Tuning a minibinder against regulator of ribonuclease activity B

The target was regulator of ribonuclease activity B: MENWREISEDIVSSLLEDGSDPEILYEVEHHFVCEDFPKLEQAALAAFKLGYDVEEPAELELEDGAKIWSFDIVVESELDVDVIMEDVDKLAALAVECEVEYDGWGTYFQE

The starting design was a 75-residue minibinder: NPEVRTYELPLDVEDVEVTARVEISERGAVGEFAHPGGRARYAASLGGRPPDDADPVLAILRDRFERALRRLLAR

Predicted complex (target, then binder):
Amino acid sequence: MENWREISEDIVSSLLEDGSDPEILYEVEHHFVCEDFPKLEQAALAAFKLGYDVEEPAELELEDGAKIWSFDIVVESELDVDVIMEDVDKLAALAVECEVEYDGWGTYFQE
Amino acid sequence: NPEVRTYELPLDVEDVEVTARVEISERGAVGEFAHPGGRARYAASLGGRPPDDADPVLAILRDRFERALRRLLAR
């Protein structure tokens, strides 16, 4: 079980230390994975019904030839741990309900 | 003693070459890359795998980094 708050604090802190502007919005990407496409599709629909910007599911092939399905959602958010964790907590709970895995989040910024 | 393993992931998108660095531990994986046009930082779950079974999480992070780099280059 990952401690998403601790990880998110590390990510935000590192980005701010590297010069990210705290006064702009970032495209924060939240990632979901599942080996079972119907379960992944159900989770994507649930996220869409919650109002999230859901990207089309895609198939990813792992190094050993195994295949996994994934989708991402995109949230415009301040680079702030408490703001980001509100989505992380909600999305992790959605993942548990749909029997998929919340696989983490990331973002990028332009300089 | 906390076991942190570091990996380098070469990314090659649209003839642009960037190397991401990934740290894997019992808590998960965190990776980053830097490019003159921007930076990215992503976290990924190990999916219940031990930290020394890194290939699956590195494949997932490579895909995410390549998407991020592609978006940075599209600007």
């Amino acid at each position: 079980m990952e401690n998403w708050r601790e990880i998110s604090e590390d990510i935000v802190s590192s980005l701010l230390e590297d010069g990210s502007d705290p006064e702009i919005l970032y495209e924060v990407e939240h990632h979901f994975v599942c080996e079972d496409f119907p379960k992944l599709e159900q989770a994507a629909l649930a996220a869409f019904k919650l109002g999230y910007d859901v990207e089309e599911p895609a198939e990813l092939e792992l190094e050993d030839g195994a295949k996994i399905w994934s989708f991402d959602i995109v949230v415009e958010s301040e680079l702030d741990v408490d703001v980001i964790m509100e989505d992380v907590d909600k999305l992790a709970a959605l993942a548990v309900e749909c029997e998929v895995e919340y696989d983490g989040w990331g973002t990028y910024f332009q300089e | 003693n906390p076991e942190v393993r570091t990996y380098e992931l070469p990314l090659d998108v649209e003839d642009v070459e960037v190397t991401a660095r990934v740290e894997i531990s019992e808590r998960g994986a965190v990776g980053e890359f830097a490019h003159p046009g921007g930076r990215a930082r992503y976290a990924a779950s190990l999916g219940g795998r031990p930290p020394d079974d890194a290939d699956p999480v590195l494949a997932i992070l490579r895909d995410r980094f390549e998407r991020a780099l592609r978006r940075l280059l599209a600007r």

All structures and outcomes described here came from computation, and none from measurement.

The first variant was R41->E/D55->A. On the binder's fourth strand, R41 lay against target I11, S14 and L15, while D55 in the binder's helix touched target E63. The pair was predicted to be helpful and became the running best. E41 stayed against target I11 and hydrogen-bonded to S14, and A55 still touched target E63. Removing an acid beside that glutamate may have eased repulsion, though neither substitution was tested alone.

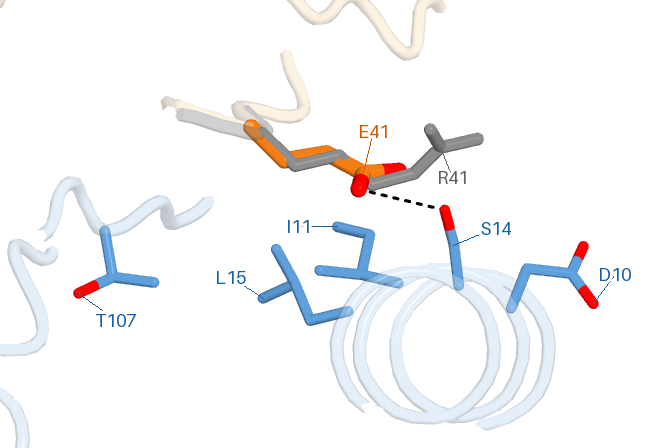
R41->E near target I11, S14 and L15, with the old side chain gray, the new one orange and target residues blue. Only one of the repeated predictions is pictured each time, with dashes for its possible hydrogen bonds; the text goes by what most predictions agree on, which may be fewer bonds.

Next came E41->R/Y42->V/L72->I/R75->Q. Beside binder E41, Y42 hydrogen-bonded to target E29 and covered H31, G106 and T107. Near the binder's C-terminus, L72 touched target Y108 and Q110, and R75 bonded to Q110. The calculation strongly disfavored this variant. R41 kept the bond to target S14, but V42 reached only G106, and I72 had no stable contact. Valine was probably too small to replace the ring, although the other substitutions may have contributed.

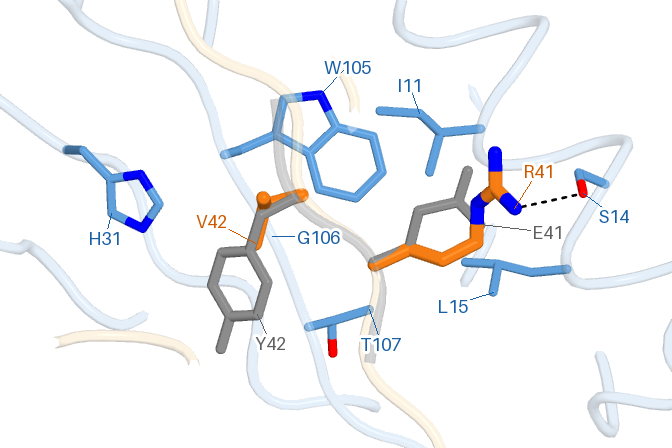
E41->R and Y42->V with target I11, S14, H31 and G106.

L72->I was then tried alone, changing the helix leucine that touched target Y108 and Q110. It was predicted to be harmless, without displacing the running best. Isoleucine retained target Y108, suggesting that either aliphatic side chain would serve and that the preceding loss arose mainly elsewhere.

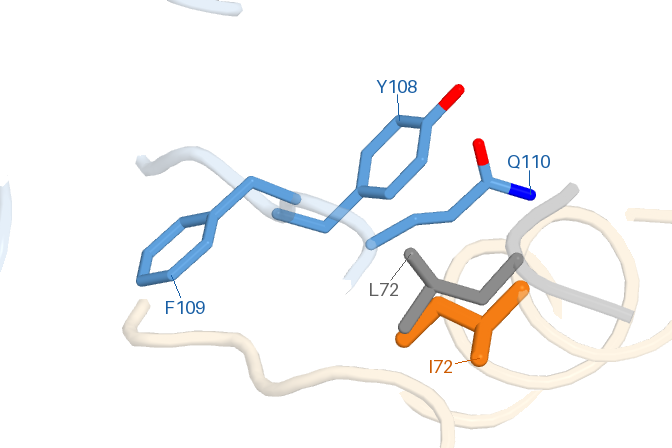
L72->I beside target Y108, F109 and Q110.

R71->E reversed the charge of a helix residue that formed salt bridges with target E29 and E55 and leaned on Y108. It outperformed the running best in silico and was kept. E71 still touched target Y108 but lost both bridges, while binder A59 gained contact with target E63. These contacts did not readily explain the gain, a reminder that a modelled salt bridge need not be an asset.

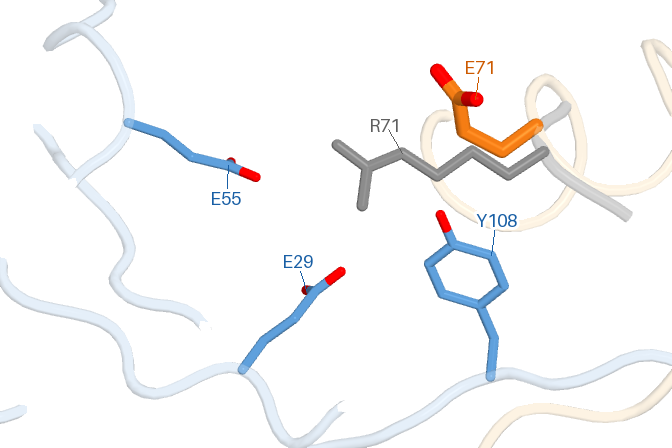
R71->E with target E29, E55 and Y108.

E32->R/S45->H altered a third-strand glutamate close to target D18, and a loop serine that touched target W4 and hydrogen-bonded to E101. The pair was predicted to be very harmful. R32 bonded to target S14, but H45 lost the E101 bond, and the binder's helix lost contacts with target L62, E63 and F109. Either larger side chain may have disturbed the fit.

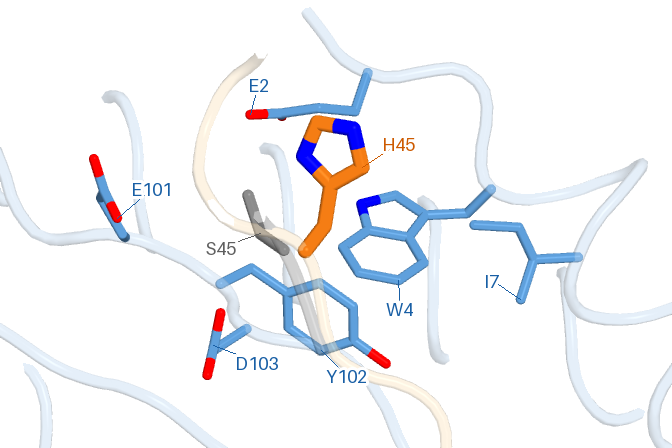
S45->H among target W4, E101 and D103.

V30->T/E41->R/A43->P/A44->T changed the binder's sheet. V30 and E41 touched target I11, E41 and A43 made backbone hydrogen bonds with target T107 and W105 respectively, and A44 grazed target W4 and D103. The variant underperformed by a wide margin in silico. The binder shifted, and both backbone bonds disappeared. Proline lacks an amide hydrogen and fits poorly within a strand, so it plausibly broke the pairing between the proteins, though it was not tested separately.

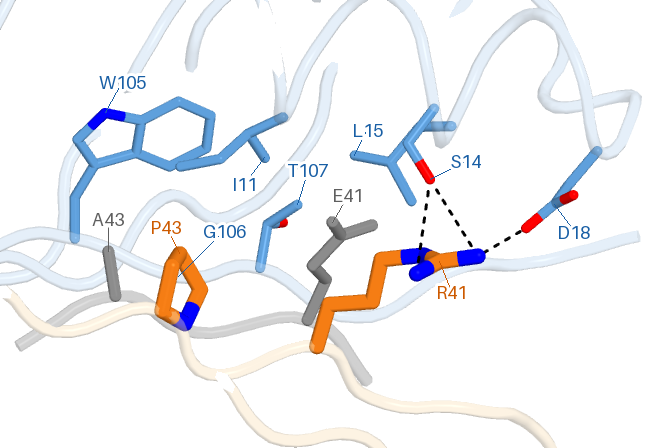
E41->R and A43->P with target I11, D18, W105 and T107.

E41->Q removed the charge from the strand residue that touched target I11 and bonded to S14. The calculation was indifferent, so E41 stayed. Glutamine lost the bond to target S14 but touched I11 and L15 and preserved backbone pairing with T107. A negative charge therefore seemed unnecessary here.

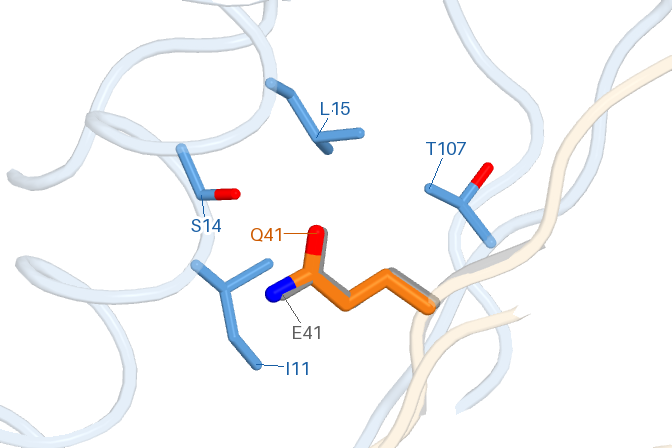
E41->Q near target I11, S14, L15 and T107.

G37->K/G47->R gave side chains to two loop glycines, the former at the fringe of target F109 to E111 and the latter just reaching target E101. Favored by the calculation, this became the running best. K37 remained peripheral, whereas R47 formed a salt bridge with target E101. Binder S45 lost its bond to that glutamate and settled against target E2. The new charge pair was a plausible source of the gain, but a contribution from K37 could not be excluded.

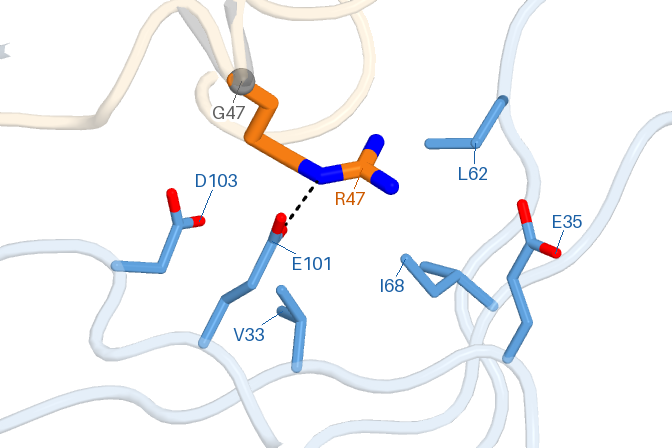
G47->R with target V33, E35 and E101.

In Y42->H/P56->Y, the strand tyrosine spanning target E29, H31, G106 and T107 was replaced along with a helix proline that skimmed target L62. The pair was predicted to be harmful. H42 bonded to target H31 but rested only on G106, while Y56 met target L62 and binder I60 lost it. The smaller, more polar ring probably covered the tyrosine's site less well.

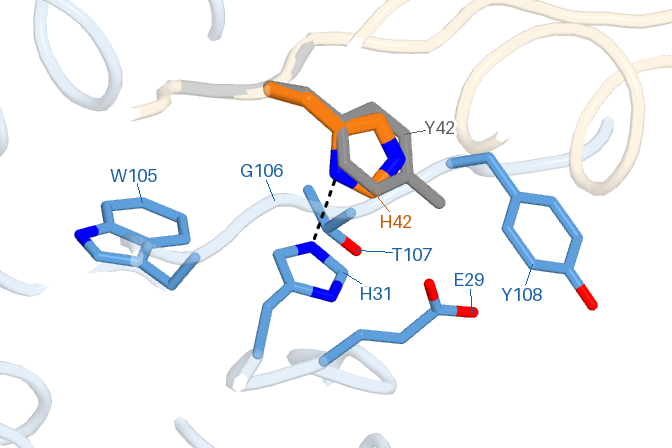
Y42->H beside target E29, H31 and G106.

L46->R/R47->W changed neighboring loop residues: L46 bonded through its backbone to target E2, and R47 paired with target E101. This variant underperformed in silico. The backbone bond survived, and W47 touched target V33, L62 and I68 and bonded to D103. That added packing apparently failed to offset the lost salt bridge, the arginine at 46, or both.

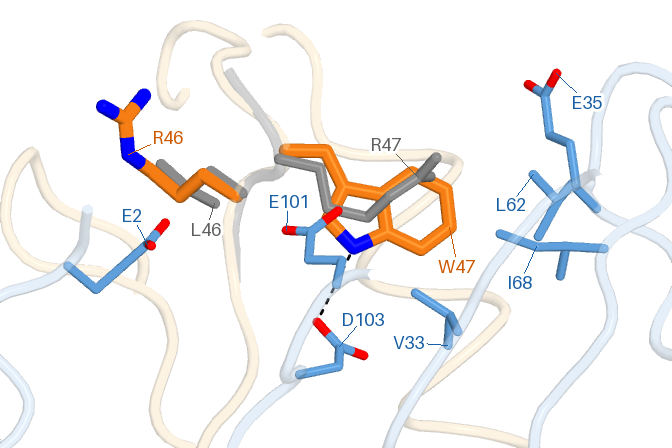
R47->W and L46->R with target E2, V33, L62, I68 and E101.

L46->H/R49->I replaced the same leucine near target E2, together with a loop arginine that had no lasting target contact. It was heavily disfavored by the calculation. Neither new residue held on to the target, and binder S45 no longer lay against target E2. A change in loop shape may have loosened this edge of the interface.

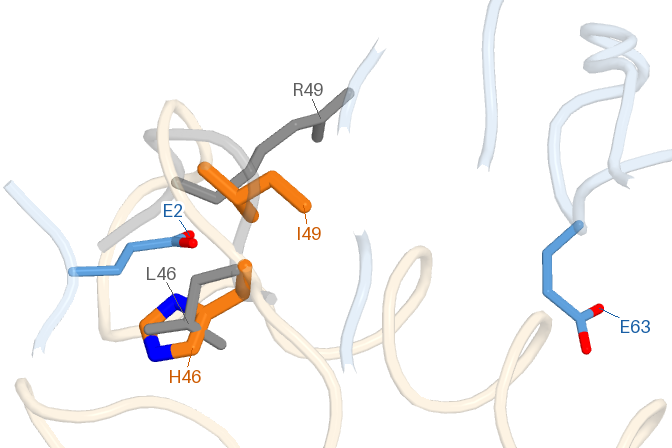
L46->H and R49->I with target E2 and E63.

A59->L/E71->K changed two helix residues, which rested on target L62 and Y108 respectively. The calculation disfavored the pair. L59 extended to target E63, and K71 restored the salt bridges to target E29 and E55, but binder I60 and L72 lost contact with target L62 and F109. A base at 71 had now trailed glutamate twice, perhaps because those bridges drew the helix out of position, although the bulkier L59 could also have been responsible.

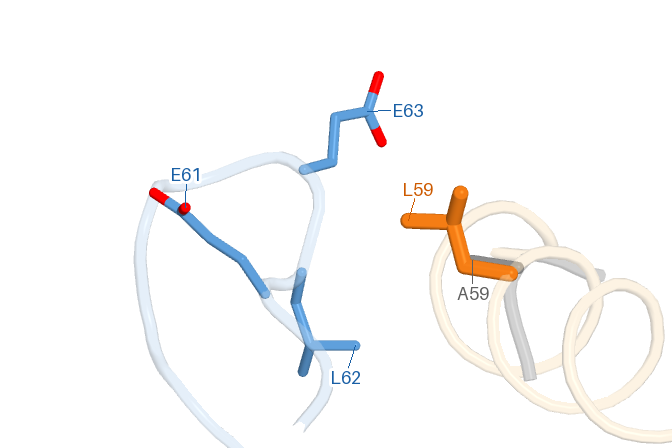
A59->L beside target E61, L62 and E63.

P51->I exchanged a loop proline that stood clear of the target. It was predicted to be very harmful. Isoleucine made no stable contact either, yet binder R39 lost its salt bridge to target E111, Y42 lost target T107, and E71 came near the like charge of target E29. Proline's rigidity may have supported the interface from a distance.

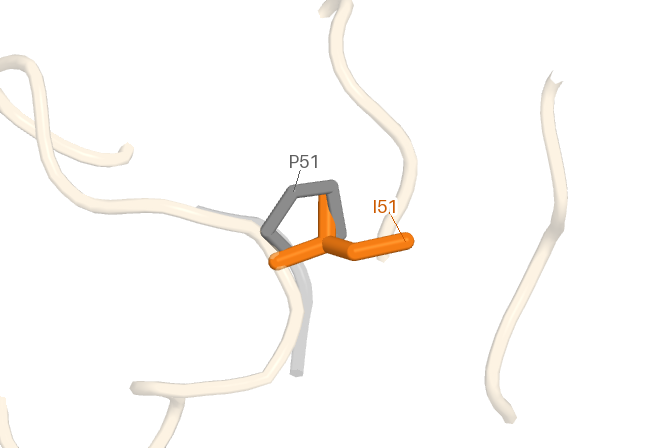
P51->I, with no target residue near enough to be drawn.

R27->I/Y42->L/A59->H/R64->S spanned the binding face. Loop residue R27 formed salt bridges with target E6 and D10, and Y42 covered the patch around target H31. In the helix, A59 touched target L62, and R64 bonded to target H31 and D103. The variant underperformed severely in silico. The binder could not be placed reliably, so no new contacts could be read. Removing two paired arginines and an aromatic ring together was probably too much.

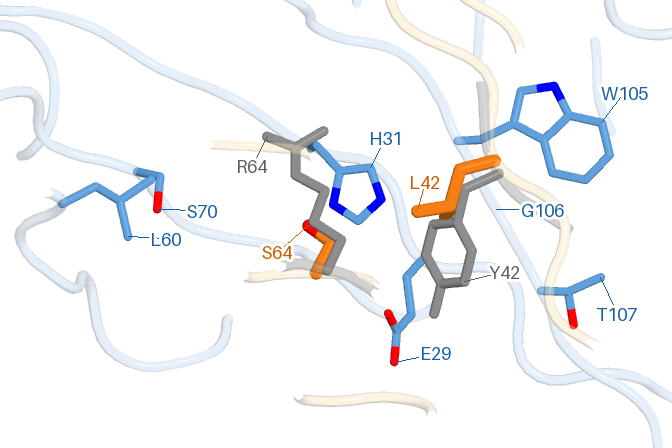
Y42->L and R64->S with target E29, H31, S70 and G106.

Y42->F removed only the hydroxyl from the tyrosine that hydrogen-bonded to target E29. This was predicted to be harmless, and the running best was unchanged. Phenylalanine gave up the bond but still covered target E29, H31, G106 and T107, suggesting that the ring mattered more than its hydroxyl.

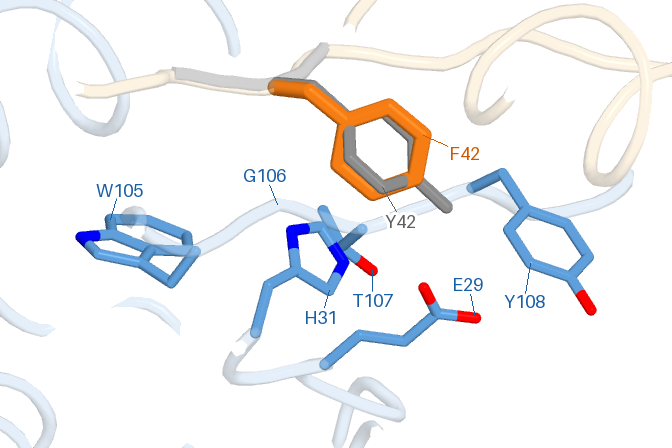
Y42->F among target E29, H31, G106 and T107.

K37->D/R47->Y replaced the loop lysine at the edge of target F109 to E111 and the arginine paired with target E101. It was disfavored by the calculation. D37 stayed peripheral, and Y47 touched target V33 and E101 without a salt bridge. As with tryptophan, a ring seemed a poor trade for the charge at 47, though an acid near target E111 may also have cost something.

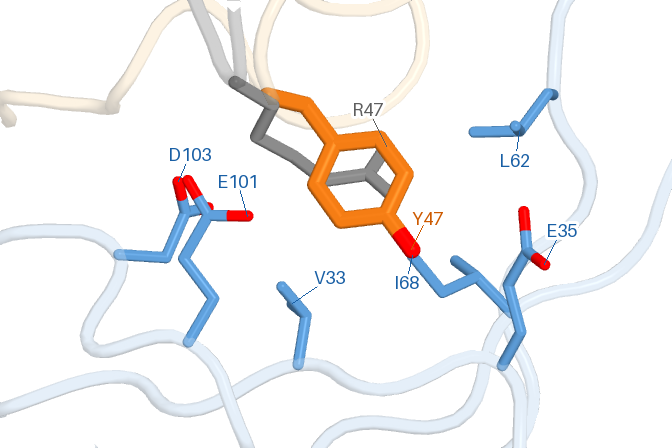
R47->Y with target V33, E35 and E101.

E32->H/D63->L/A68->Q/E71->Y altered the strand glutamate near target D18 and three helix residues: D63 lay on target L60, while A68 and E71 met target Y108. The combination was predicted to be harmful. Q68 bonded to target E29, but H32 and Y71 had no lasting contacts and L63 only brushed the target. Binder Y42 stopped packing against target E29, so glutamine may have crowded it, though no single cause could be isolated.

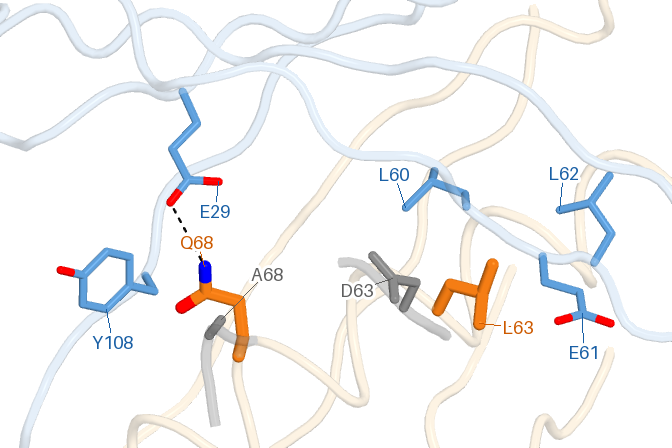
A68->Q and D63->L with target E29, L60 and Y108.

E17->T/K37->D/E41->R/Y42->R changed a second-strand glutamate with no stable target contact, the peripheral lysine, and the fourth-strand pair facing target I11, S14 and the H31 patch. It underperformed badly in silico. The binder moved, both new arginines merely skimmed the target strand around T107, and binder R39 lost its salt bridges with target D18 and E111. Losing the ring at 42 was again a likely contributor, and added positive charge did not compensate, even against this acidic target.

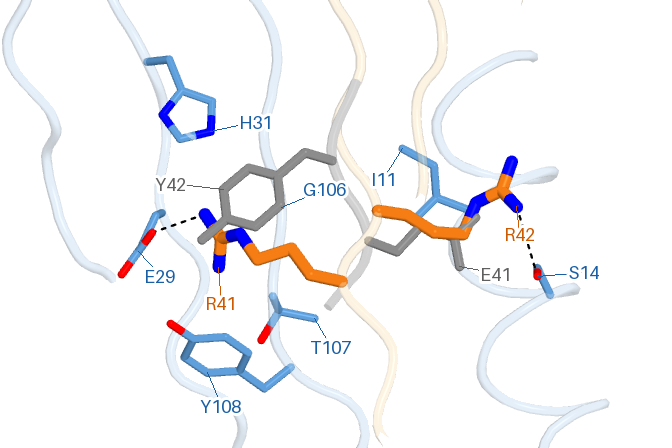
Y42->R and E41->R with target I11, E29, H31 and T107.

E32->Q/Y42->F/D52->E/R75->Q replaced the glutamate near target D18, the tyrosine over target H31, a loop aspartate with no firm target contact, and the terminal arginine against target Q110. The calculation favored it, and it became the running best. Q32 removed the like-charge pairing, F42 kept the ring's packing, E52 stayed uninvolved, and Q75 hydrogen-bonded to target Q110. Binder R64 and R67 gained salt bridges with target D72 and E29 respectively. Since Y42->F alone had been neutral, relief of repulsion at 32 was a plausible explanation, but it was not tested separately.

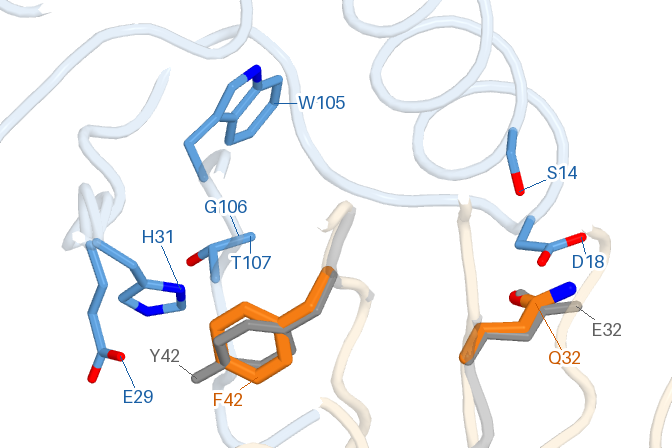
Y42->F and E32->Q with target S14, D18, E29 and H31.

That variant was the best overall and far outperformed the starting design in silico. It carried E32->Q/G37->K/R41->E/Y42->F/G47->R/D52->E/D55->A/R71->E/R75->Q, and its interface was predicted with confidence.

Its sequence was: NPEVRTYELPLDVEDVEVTARVEISERGAVGQFAHPKGRAEFAASLRGRPPEDAAPVLAILRDRFERALRELLAQ

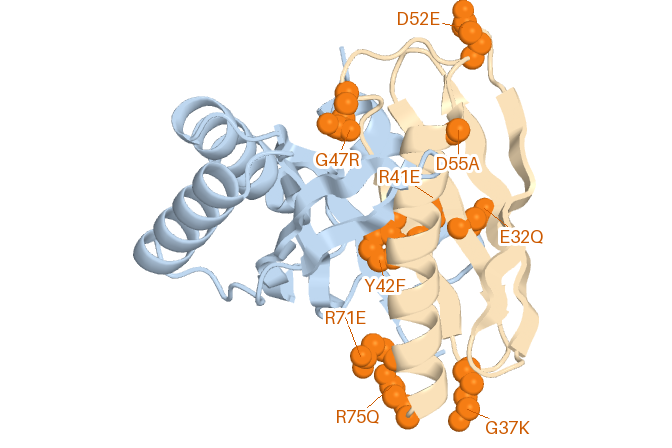
The final complex, with the target pale blue, the binder pale orange and side chains that differ from the start as orange spheres.

The predictions favored a binder whose fourth strand paired, through backbone bonds at 39, 41 and 43, with target F109, T107 and W105. Along that strand they accepted glutamate or glutamine at 41 and preferred phenylalanine or tyrosine at 42. In the best design, arginines at binder positions 27, 39, 47, 64 and 67 met target acids, while aliphatic residues at 59, 60, 68 and 72 covered target L62 and Y108. Charge depended on location: glutamate was favored over arginine at 71, and neutral residues at 32 and 55, beside target acids, featured in favored variants.

The calculation argued for keeping binder P51 despite its lack of target contact. Less certainly, because these substitutions came in groups, it argued against proline at 43, histidine or a non-aromatic residue at 42, an aromatic residue at 47, and replacing S45 or L46.